# Substitutions in a nanobody against a START domain-containing protein

The target was a START domain-containing protein from *Sinomicrobium oceani*.

Target sequence: MNVLIINSLLCILALYNTSDIHQDEWKTVREENGVKISYRWVTSPKGKKAREMKAEFILNTDIPTVIAQFRNARNLIQWSVAAETCEIYPEADNTWETYICFDFPWPLRSRDLITQNELRVSGDTTVILMNSIPQSRPKVTGNKRISSYQAIWRFTPVSKKRIRVVHMVVTYDPPEFPRVLADPIIQNKFITSVERLRQQI

Starting nanobody, numbered sequentially along the chain: EVQLVESGGGLVQAGGSLGLSCSASGLTLSTNDVGWYRQAPGKQREFVARIFSDGYTSYADTVKGRFTISRDNAKNTVYLQMNSLKPEDTAVYYCSSEKTVLGEYWGQGTLVTVSS

Computed backbone of the complex, before any changes:
Amino acid sequence: MNVLIINSLLCILALYNTSDIHQDEWKTVREENGVKISYRWVTSPKGKKAREMKAEFILNTDIPTVIAQFRNARNLIQWSVAAETCEIYPEADNTWETYICFDFPWPLRSRDLITQNELRVSGDTTVILMNSIPQSRPKVTGNKRISSYQAIWRFTPVSKKRIRVVHMVVTYDPPEFPRVLADPIIQNKFITSVERLRQQI
Amino acid sequence: EVQLVESGGGLVQAGGSLGLSCSASGLTLSTNDVGWYRQAPGKQREFVARIFSDGYTSYADTVKGRFTISRDNAKNTVYLQMNSLKPEDTAVYYCSSEKTVLGEYWGQGTLVTVSS
Repeated sequence: MNVLIINSLLCILALYNTSDIHQDEWKTVREENGVKISYRWVTSPKGKKAREMKAEFILNTDIPTVIAQFRNARNLIQWSVAAETCEIYPEADNTWETYICFDFPWPLRSRDLITQNELRVSGDTTVILMNSIPQSRPKVTGNKRISSYQAIWRFTPVSKKRIRVVHMVVTYDPPEFPRVLADPIIQNKFITSVERLRQQI
Repeated sequence: EVQLVESGGGLVQAGGSLGLSCSASGLTLSTNDVGWYRQAPGKQREFVARIFSDGYTSYADTVKGRFTISRDNAKNTVYLQMNSLKPEDTAVYYCSSEKTVLGEYWGQGTLVTVSS
């Protein structure tokens, strides 16, 4: 979750394009420790261009166990790298809100994210849909509120105690750092978070 | 624009076989997860088979051992080979690209009728 915030700053560098808006194909940029990371360019219904990240990996667990890692604040903090505080606000059996604050050293501002989350089941696949709701809570002095964040976590059984995880995320917030500098950092943090998740399940 | 088009549906007798195809434009199927679903009259749409971008496959229990999903990357096409068909396999079969942050894509469906 926290490793994908930096991708939001692309819009400032967006060039005008003469072509019709089409989704680019996924380009795999890293495959390490059983985690495959790919990027593609996408265009929102409102015409904004952004870069979508996809991560694919296997967990040796069942779906109820992995869902608990997202719906329990202590679990989420333990595996999600750089998350400093987390609050979870239940709404219904299949919806909840999450507040996460990520600590960054000065002169960078700490960031926070508030998401509306929905659990859906389709056949054997379970999906968590996440959408930012930045105005649902007051701003916190010193934090940069992430304003645009959409994500999916998709969990599909492969066998009795193995599930395939696909995570996709896009943000339309402008990037704070050049991608050549930020991408390896985000990728490393995500891979580390997957390793922690594997250890606690 | 993304389009998914199913073909290969028709009438077949119980015990027979039928092959379905799903062709895509505007989307590369080999880098996306693709599923087959079906909807019988008066019933909810149900999962049939899935092929993941890395080549793993998954099947509903009701079709395991009878149906096979496969992909031809050069033709950007996903197939569903249906063997040992039963009357309860009668449905409209849909091809779908699995849900992404931008939504999901569905074909218009192809009808399969299995007579006893």

All structures and binding changes described here were computed rather than measured experimentally.

## Aspartate 54 to glycine and valine 101 to leucine

The first candidate changed the nanobody's aspartate 54 to glycine and valine 101 to leucine, and predicted binding was far weaker. In CDR2, Asp54 had formed a salt bridge with target Arg164. In CDR3, Val101 had rested against target Glu52, Gln150, Ala151, Ile152 and Met168. No reliable pose emerged, and either substitution could have been responsible.

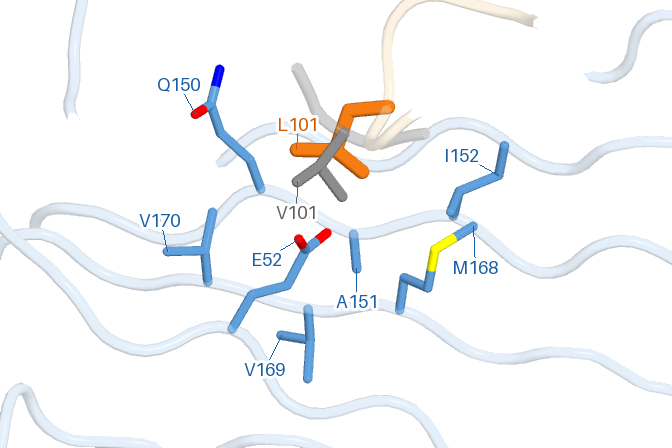
Valine 101 to leucine near target Glu52, Ile152 and Met168, with the old side chain gray, the new one orange and target residues blue. The close-ups each come from a single predicted structure, whose polar contacts are dashed; the text counts only contacts that most of the models share.

## Serine 53 to alanine

Changing serine 53 to alanine in CDR2 left predicted affinity about level. The serine had hydrogen-bonded to target Glu56 and Arg164, whereas alanine only grazed Arg164. Those bonds apparently contributed little, perhaps because water could replace them. The starting design remained the parent sequence.

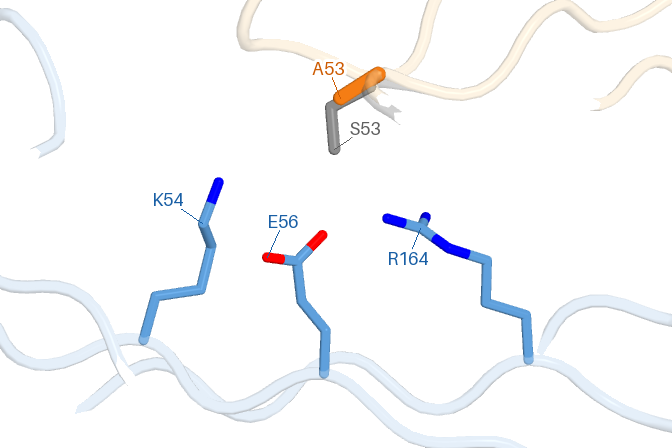
Serine 53 to alanine, with target Lys54, Glu56 and Arg164.

## Phenylalanine 52 to aspartate

Substituting CDR2 phenylalanine 52 to aspartate was predicted to impair binding. The ring had lain against target Thr156 and Arg164, and the candidate had no dependable pose. Although aspartate can pair with arginine, nonpolar packing probably mattered more here.

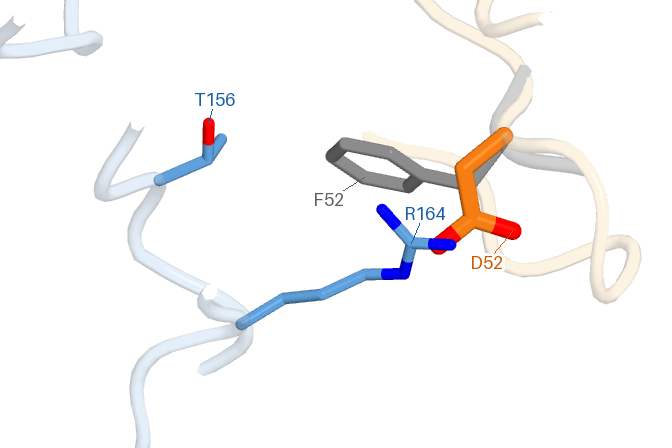
Phenylalanine 52 to aspartate, laid onto the earlier pose beside target Thr156 and Arg164.

## Valine 101 to asparagine

With valine 101 changed to asparagine, predicted affinity fell sharply. Valine's packing around target Ile152 and Met168 gave way to an uncertain pose. Burying an amide without suitable hydrogen-bond partners is costly, which may explain the loss.

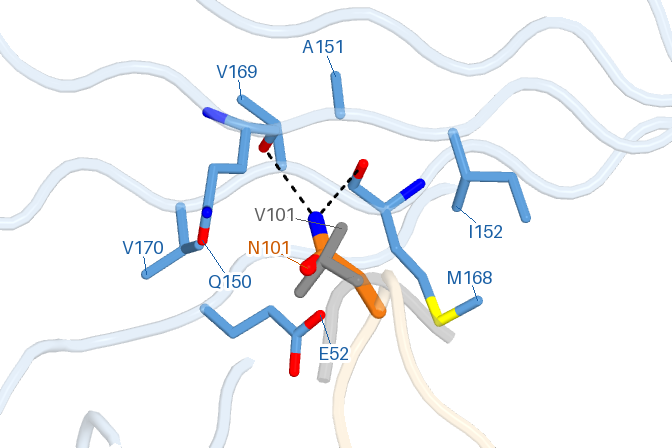
Valine 101 to asparagine, with target Glu52, Gln150, Ala151, Ile152 and Met168.

## Valine 101 to isoleucine

Valine 101 to isoleucine made little difference to predicted binding. Isoleucine kept valine's contacts and also reached target Val169 and Val170. Both side chains are hydrophobic and branch at the beta carbon, which seemed to suit this site, but the extra reach brought no gain and valine stayed.

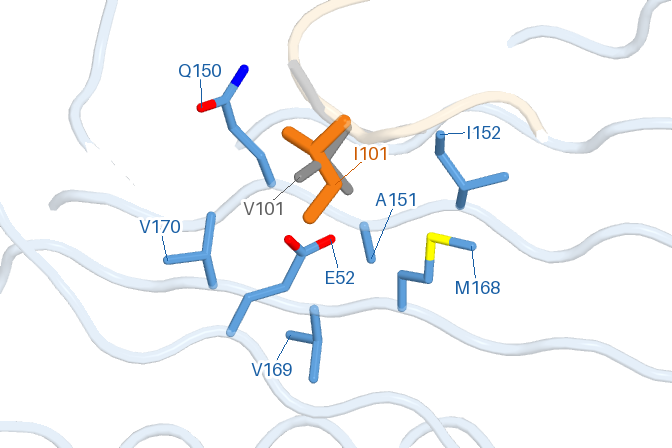
Valine 101 to isoleucine, with target Ile152, Met168, Val169 and Val170.

## Phenylalanine 52 to tryptophan

Predicted binding was weaker after changing phenylalanine 52 to tryptophan. The candidate could not be placed with confidence. Its larger, rigid ring system may have fitted poorly where phenylalanine had met target Thr156 and Arg164.

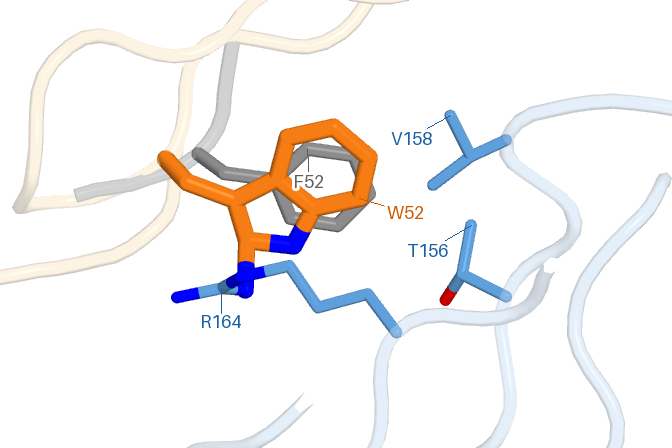
Phenylalanine 52 to tryptophan, with target Thr156, Val158 and Arg164.

## Serine 53 to threonine and serine 58 to threonine

Two CDR2 substitutions, serine 53 to threonine and serine 58 to threonine, were together predicted to improve binding. Ser53 had hydrogen-bonded to target Glu56 and Arg164, and Ser58 to target Asp124. Thr53 only brushed target Lys54 and Glu56, as Thr58 did Asp124 and Pro157. These contacts did not explain the gain, and neither substitution could be credited alone. Both entered the parent sequence.

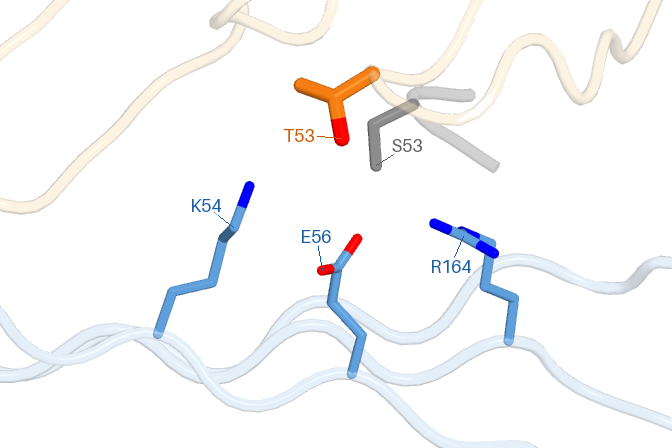
Serine 53 to threonine, with target Lys54, Glu56 and Arg164.

## Threonine 31 to leucine

In CDR1, threonine 31 to leucine left predicted binding essentially unchanged. Threonine had leaned on target Trp26. Leucine instead met target Gln23 and Glu25, and its backbone hydrogen-bonded to Arg40. This looked like an even exchange of contacts, and threonine was retained.

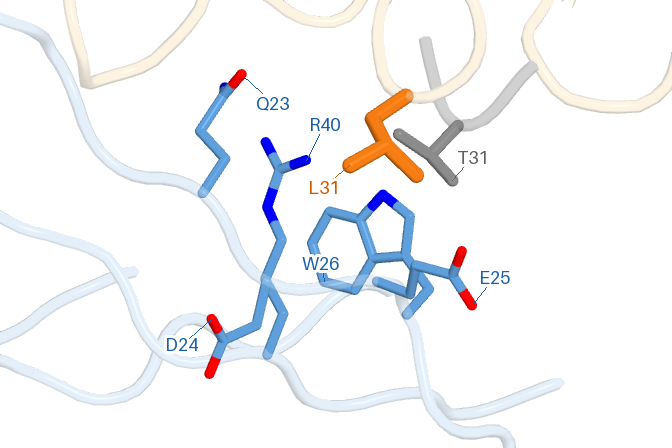
Threonine 31 to leucine, with target Gln23, Glu25, Trp26 and Arg40.

## Phenylalanine 52 to methionine

Predicted affinity rose when phenylalanine 52 was changed to methionine. Methionine contacted the same target residues, Thr156 and Arg164, and the nanobody's Asp54 gained packing against Arg164. A flexible, nonpolar chain may have settled here better than a ring, while preserving the packing that aspartate could not supply. Met52 joined the parent sequence.

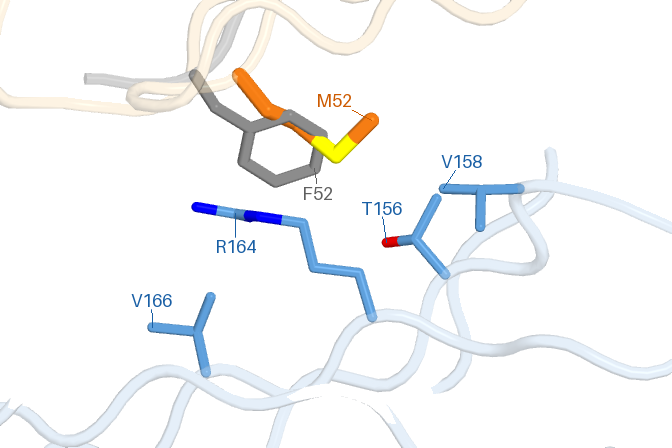
Phenylalanine 52 to methionine, with target Thr156, Val158, Arg164 and Val166.

## Aspartate 54 to tyrosine

Aspartate 54 to tyrosine was predicted to impair binding severely. Both the salt bridge and the packing with target Arg164 disappeared. Tyrosine instead hydrogen-bonded to target Glu31 and lay against target Lys36, apparently a poor replacement for the charge pair.

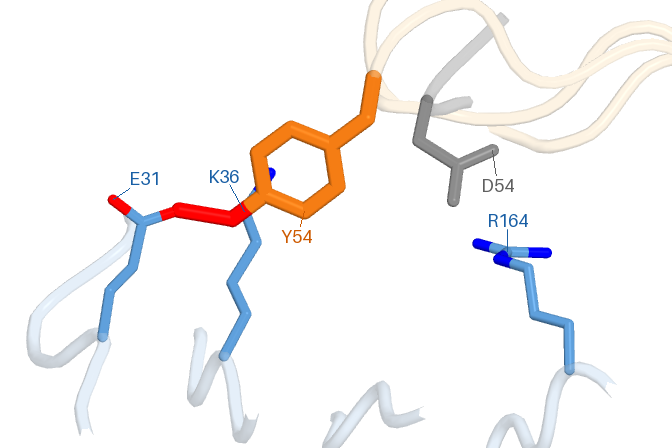
Aspartate 54 to tyrosine, with target Glu31, Lys36 and Arg164.

## Asparagine 32 to aspartate

Changing CDR1 asparagine 32 to aspartate weakened predicted binding. Asparagine had made glancing contact with target Trp26 and Arg40, and aspartate kept only that with Trp26. So small a difference explained little, though a negative charge may have been unwelcome near the target's acidic Asp24 and Glu25.

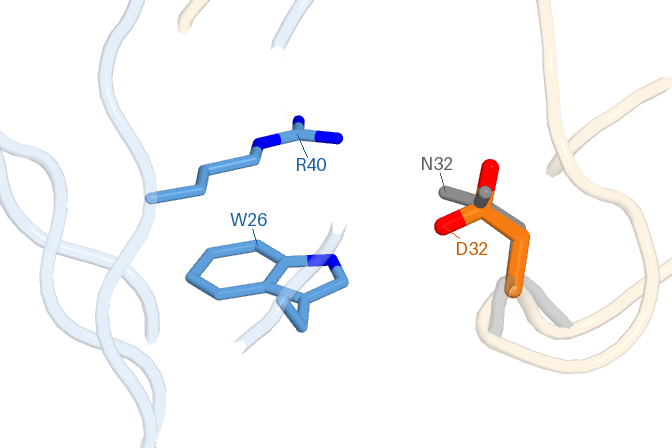
Asparagine 32 to aspartate, with target Trp26 and Arg40.

## Threonine 100 to isoleucine

For threonine 100 to isoleucine in CDR3, predicted affinity dropped steeply. Threonine had sat against target Met168, but the candidate found no convincing pose. Added bulk, loss of the hydroxyl, or both may have disrupted the fit.

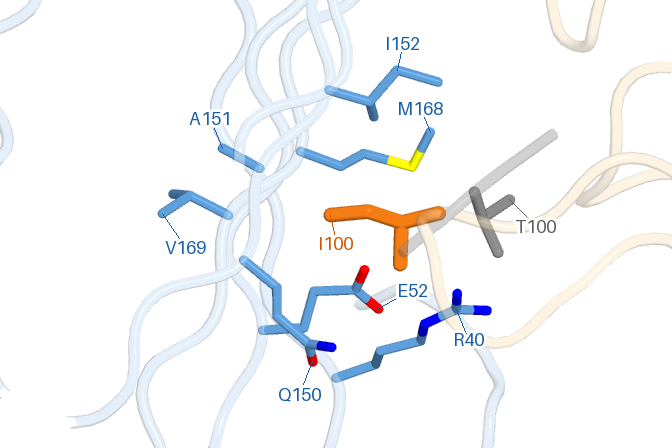
Threonine 100 to isoleucine, with target Arg40, Glu52, Ile152 and Met168.

## Threonine 100 to serine

Threonine 100 to serine made predicted binding much stronger. Where threonine had pressed on target Met168, serine only skimmed Arg40, Glu52 and Met168. Elsewhere, the nanobody's Arg50 and Thr58 gained packing on target Asp124, and its Tyr56 on target Arg162. Meanwhile, Arg50 lost a hydrogen bond to target Thr125, and the nanobody's Lys99 lost its contacts with target Leu129 and Arg154.

Removing one methyl group may have relieved crowding and let the whole nanobody settle differently. Ser100 was carried into the parent sequence.

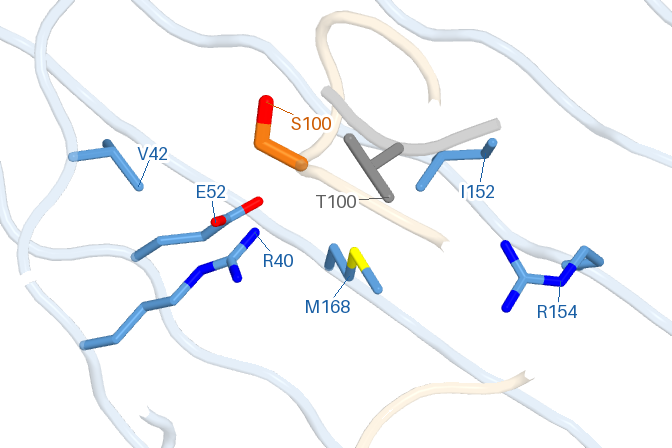
Threonine 100 to serine, with target Arg40, Glu52 and Met168.

## Aspartate 54 to glutamate

Predicted affinity held roughly steady with aspartate 54 changed to glutamate. The longer acid kept the salt bridge and packing with target Arg164 but approached the like-charged target Glu56. The nanobody's Glu98 gained packing on target Arg154, while its Tyr56 lost packing on target Arg162. Charge seemed more important than exact length, and aspartate stayed.

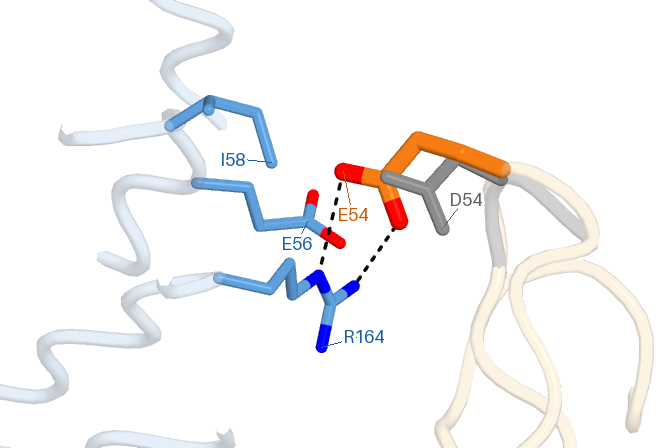
Aspartate 54 to glutamate, with target Glu56, Ile58 and Arg164.

## Threonine 31 to lysine and tyrosine 56 to threonine

Combining threonine 31 to lysine with tyrosine 56 to threonine lowered predicted affinity. Lys31 preserved threonine's contacts with target Trp26 and Lys54 and added a hydrogen bond to the Trp26 backbone. In CDR2, Tyr56 had covered target Ile58, Val158 and Arg162 and hydrogen-bonded to Arg162, whereas Thr56 reached only Val158. The nanobody's Asp54 and Thr58 also lost packing. Removing the ring was the likelier cause, although neither substitution was tested alone.

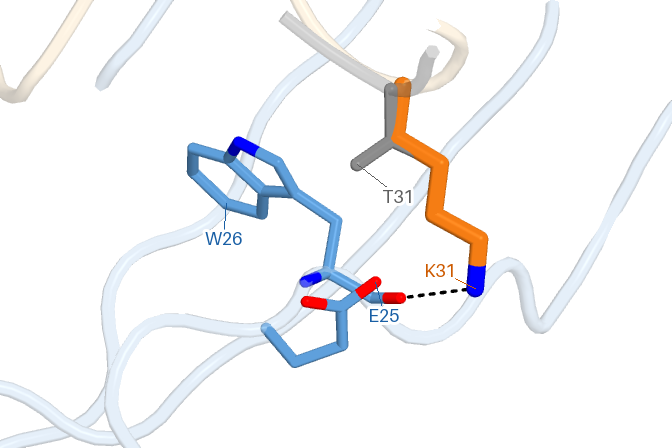
Threonine 31 to lysine, with target Glu25 and Trp26.

## Serine 100 to asparagine

Serine 100 to asparagine gave weaker predicted binding. Both residues made only light contact with target Arg40, Glu52 and Met168, so the contacts offered no explanation. The result was consistent with limited room, even for a polar side chain.

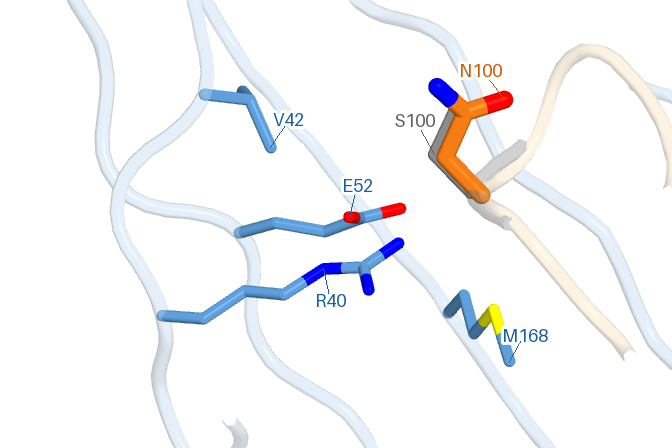
Serine 100 to asparagine, with target Arg40, Val42, Glu52 and Met168.

## Threonine 31 to serine and serine 100 to tyrosine

Changing threonine 31 to serine and serine 100 to tyrosine was predicted to impair binding greatly. The nanobody took a different pose. Ser31 lost threonine's contacts with target Trp26 and Lys54, while Tyr100 lay against target Leu129 and Ile152 rather than near Arg40, Glu52 and Met168. Excess bulk at position 100 would fit the earlier results, but the two effects could not be separated.

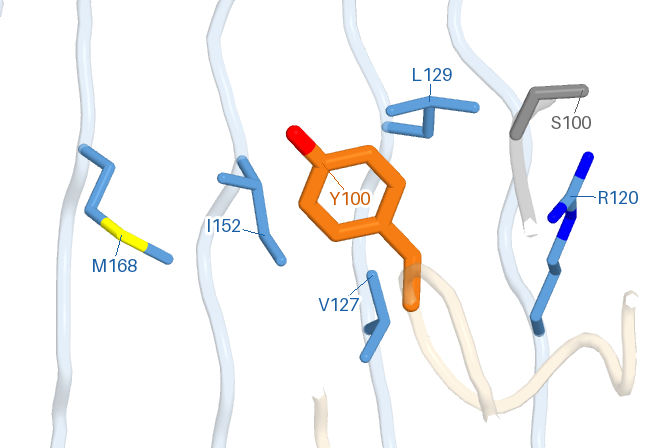
Serine 100 to tyrosine, with the old nanobody laid onto the new pose near target Leu129, Ile152 and Met168.

## What the predictions favored for this target

The best design carried phenylalanine 52 to methionine, serine 53 to threonine, serine 58 to threonine and threonine 100 to serine. Its predicted binding was far stronger than the starting design's, and its interface was modelled with confidence.

Final nanobody: EVQLVESGGGLVQAGGSLGLSCSASGLTLSTNDVGWYRQAPGKQREFVARIMTDGYTTYADTVKGRFTISRDNAKNTVYLQMNSLKPEDTAVYYCSSEKSVLGEYWGQGTLVTVSS

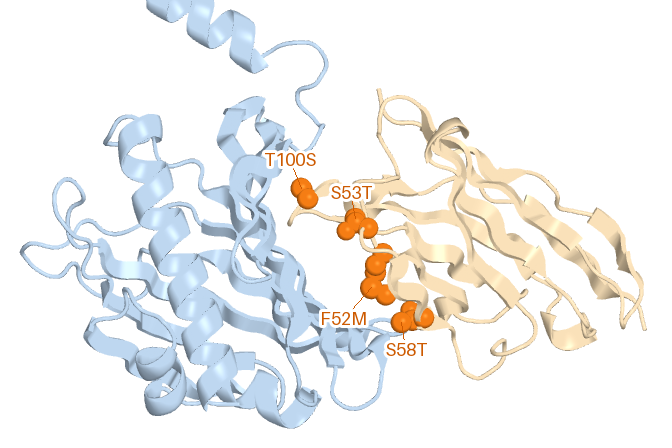
The final complex, with the target pale blue, the nanobody pale orange and side chains that differ from the start as orange spheres.

In CDR2, the predictions favored an acid at position 54 and flexible, nonpolar methionine at 52, both against target Arg164. The nanobody's Asp33 formed another salt bridge to that arginine. Tyr56 covered target Ile58, Val158 and Arg162 and appeared worth keeping. The threonines were favored as a pair, and in the final model Thr53 hydrogen-bonded to target Glu56 and Arg164, and Thr58 to target Asp124.

In CDR3, the predictions favored a small serine at 100 beside a beta-branched hydrophobic residue at 101, which packed around target Ile152 and Met168. Salt bridges from the nanobody's Arg50 to target Asp124, and from its Glu98 to target Lys54 and Arg154, also supported the modelled interface but were never varied. In CDR1, position 31 tolerated leucine, while 32 preferred neutral asparagine to aspartate.

The predictions argued against aspartate or tryptophan at 52, tyrosine in place of the acid at 54, a polar amide at 101, and side chains larger than serine at 100.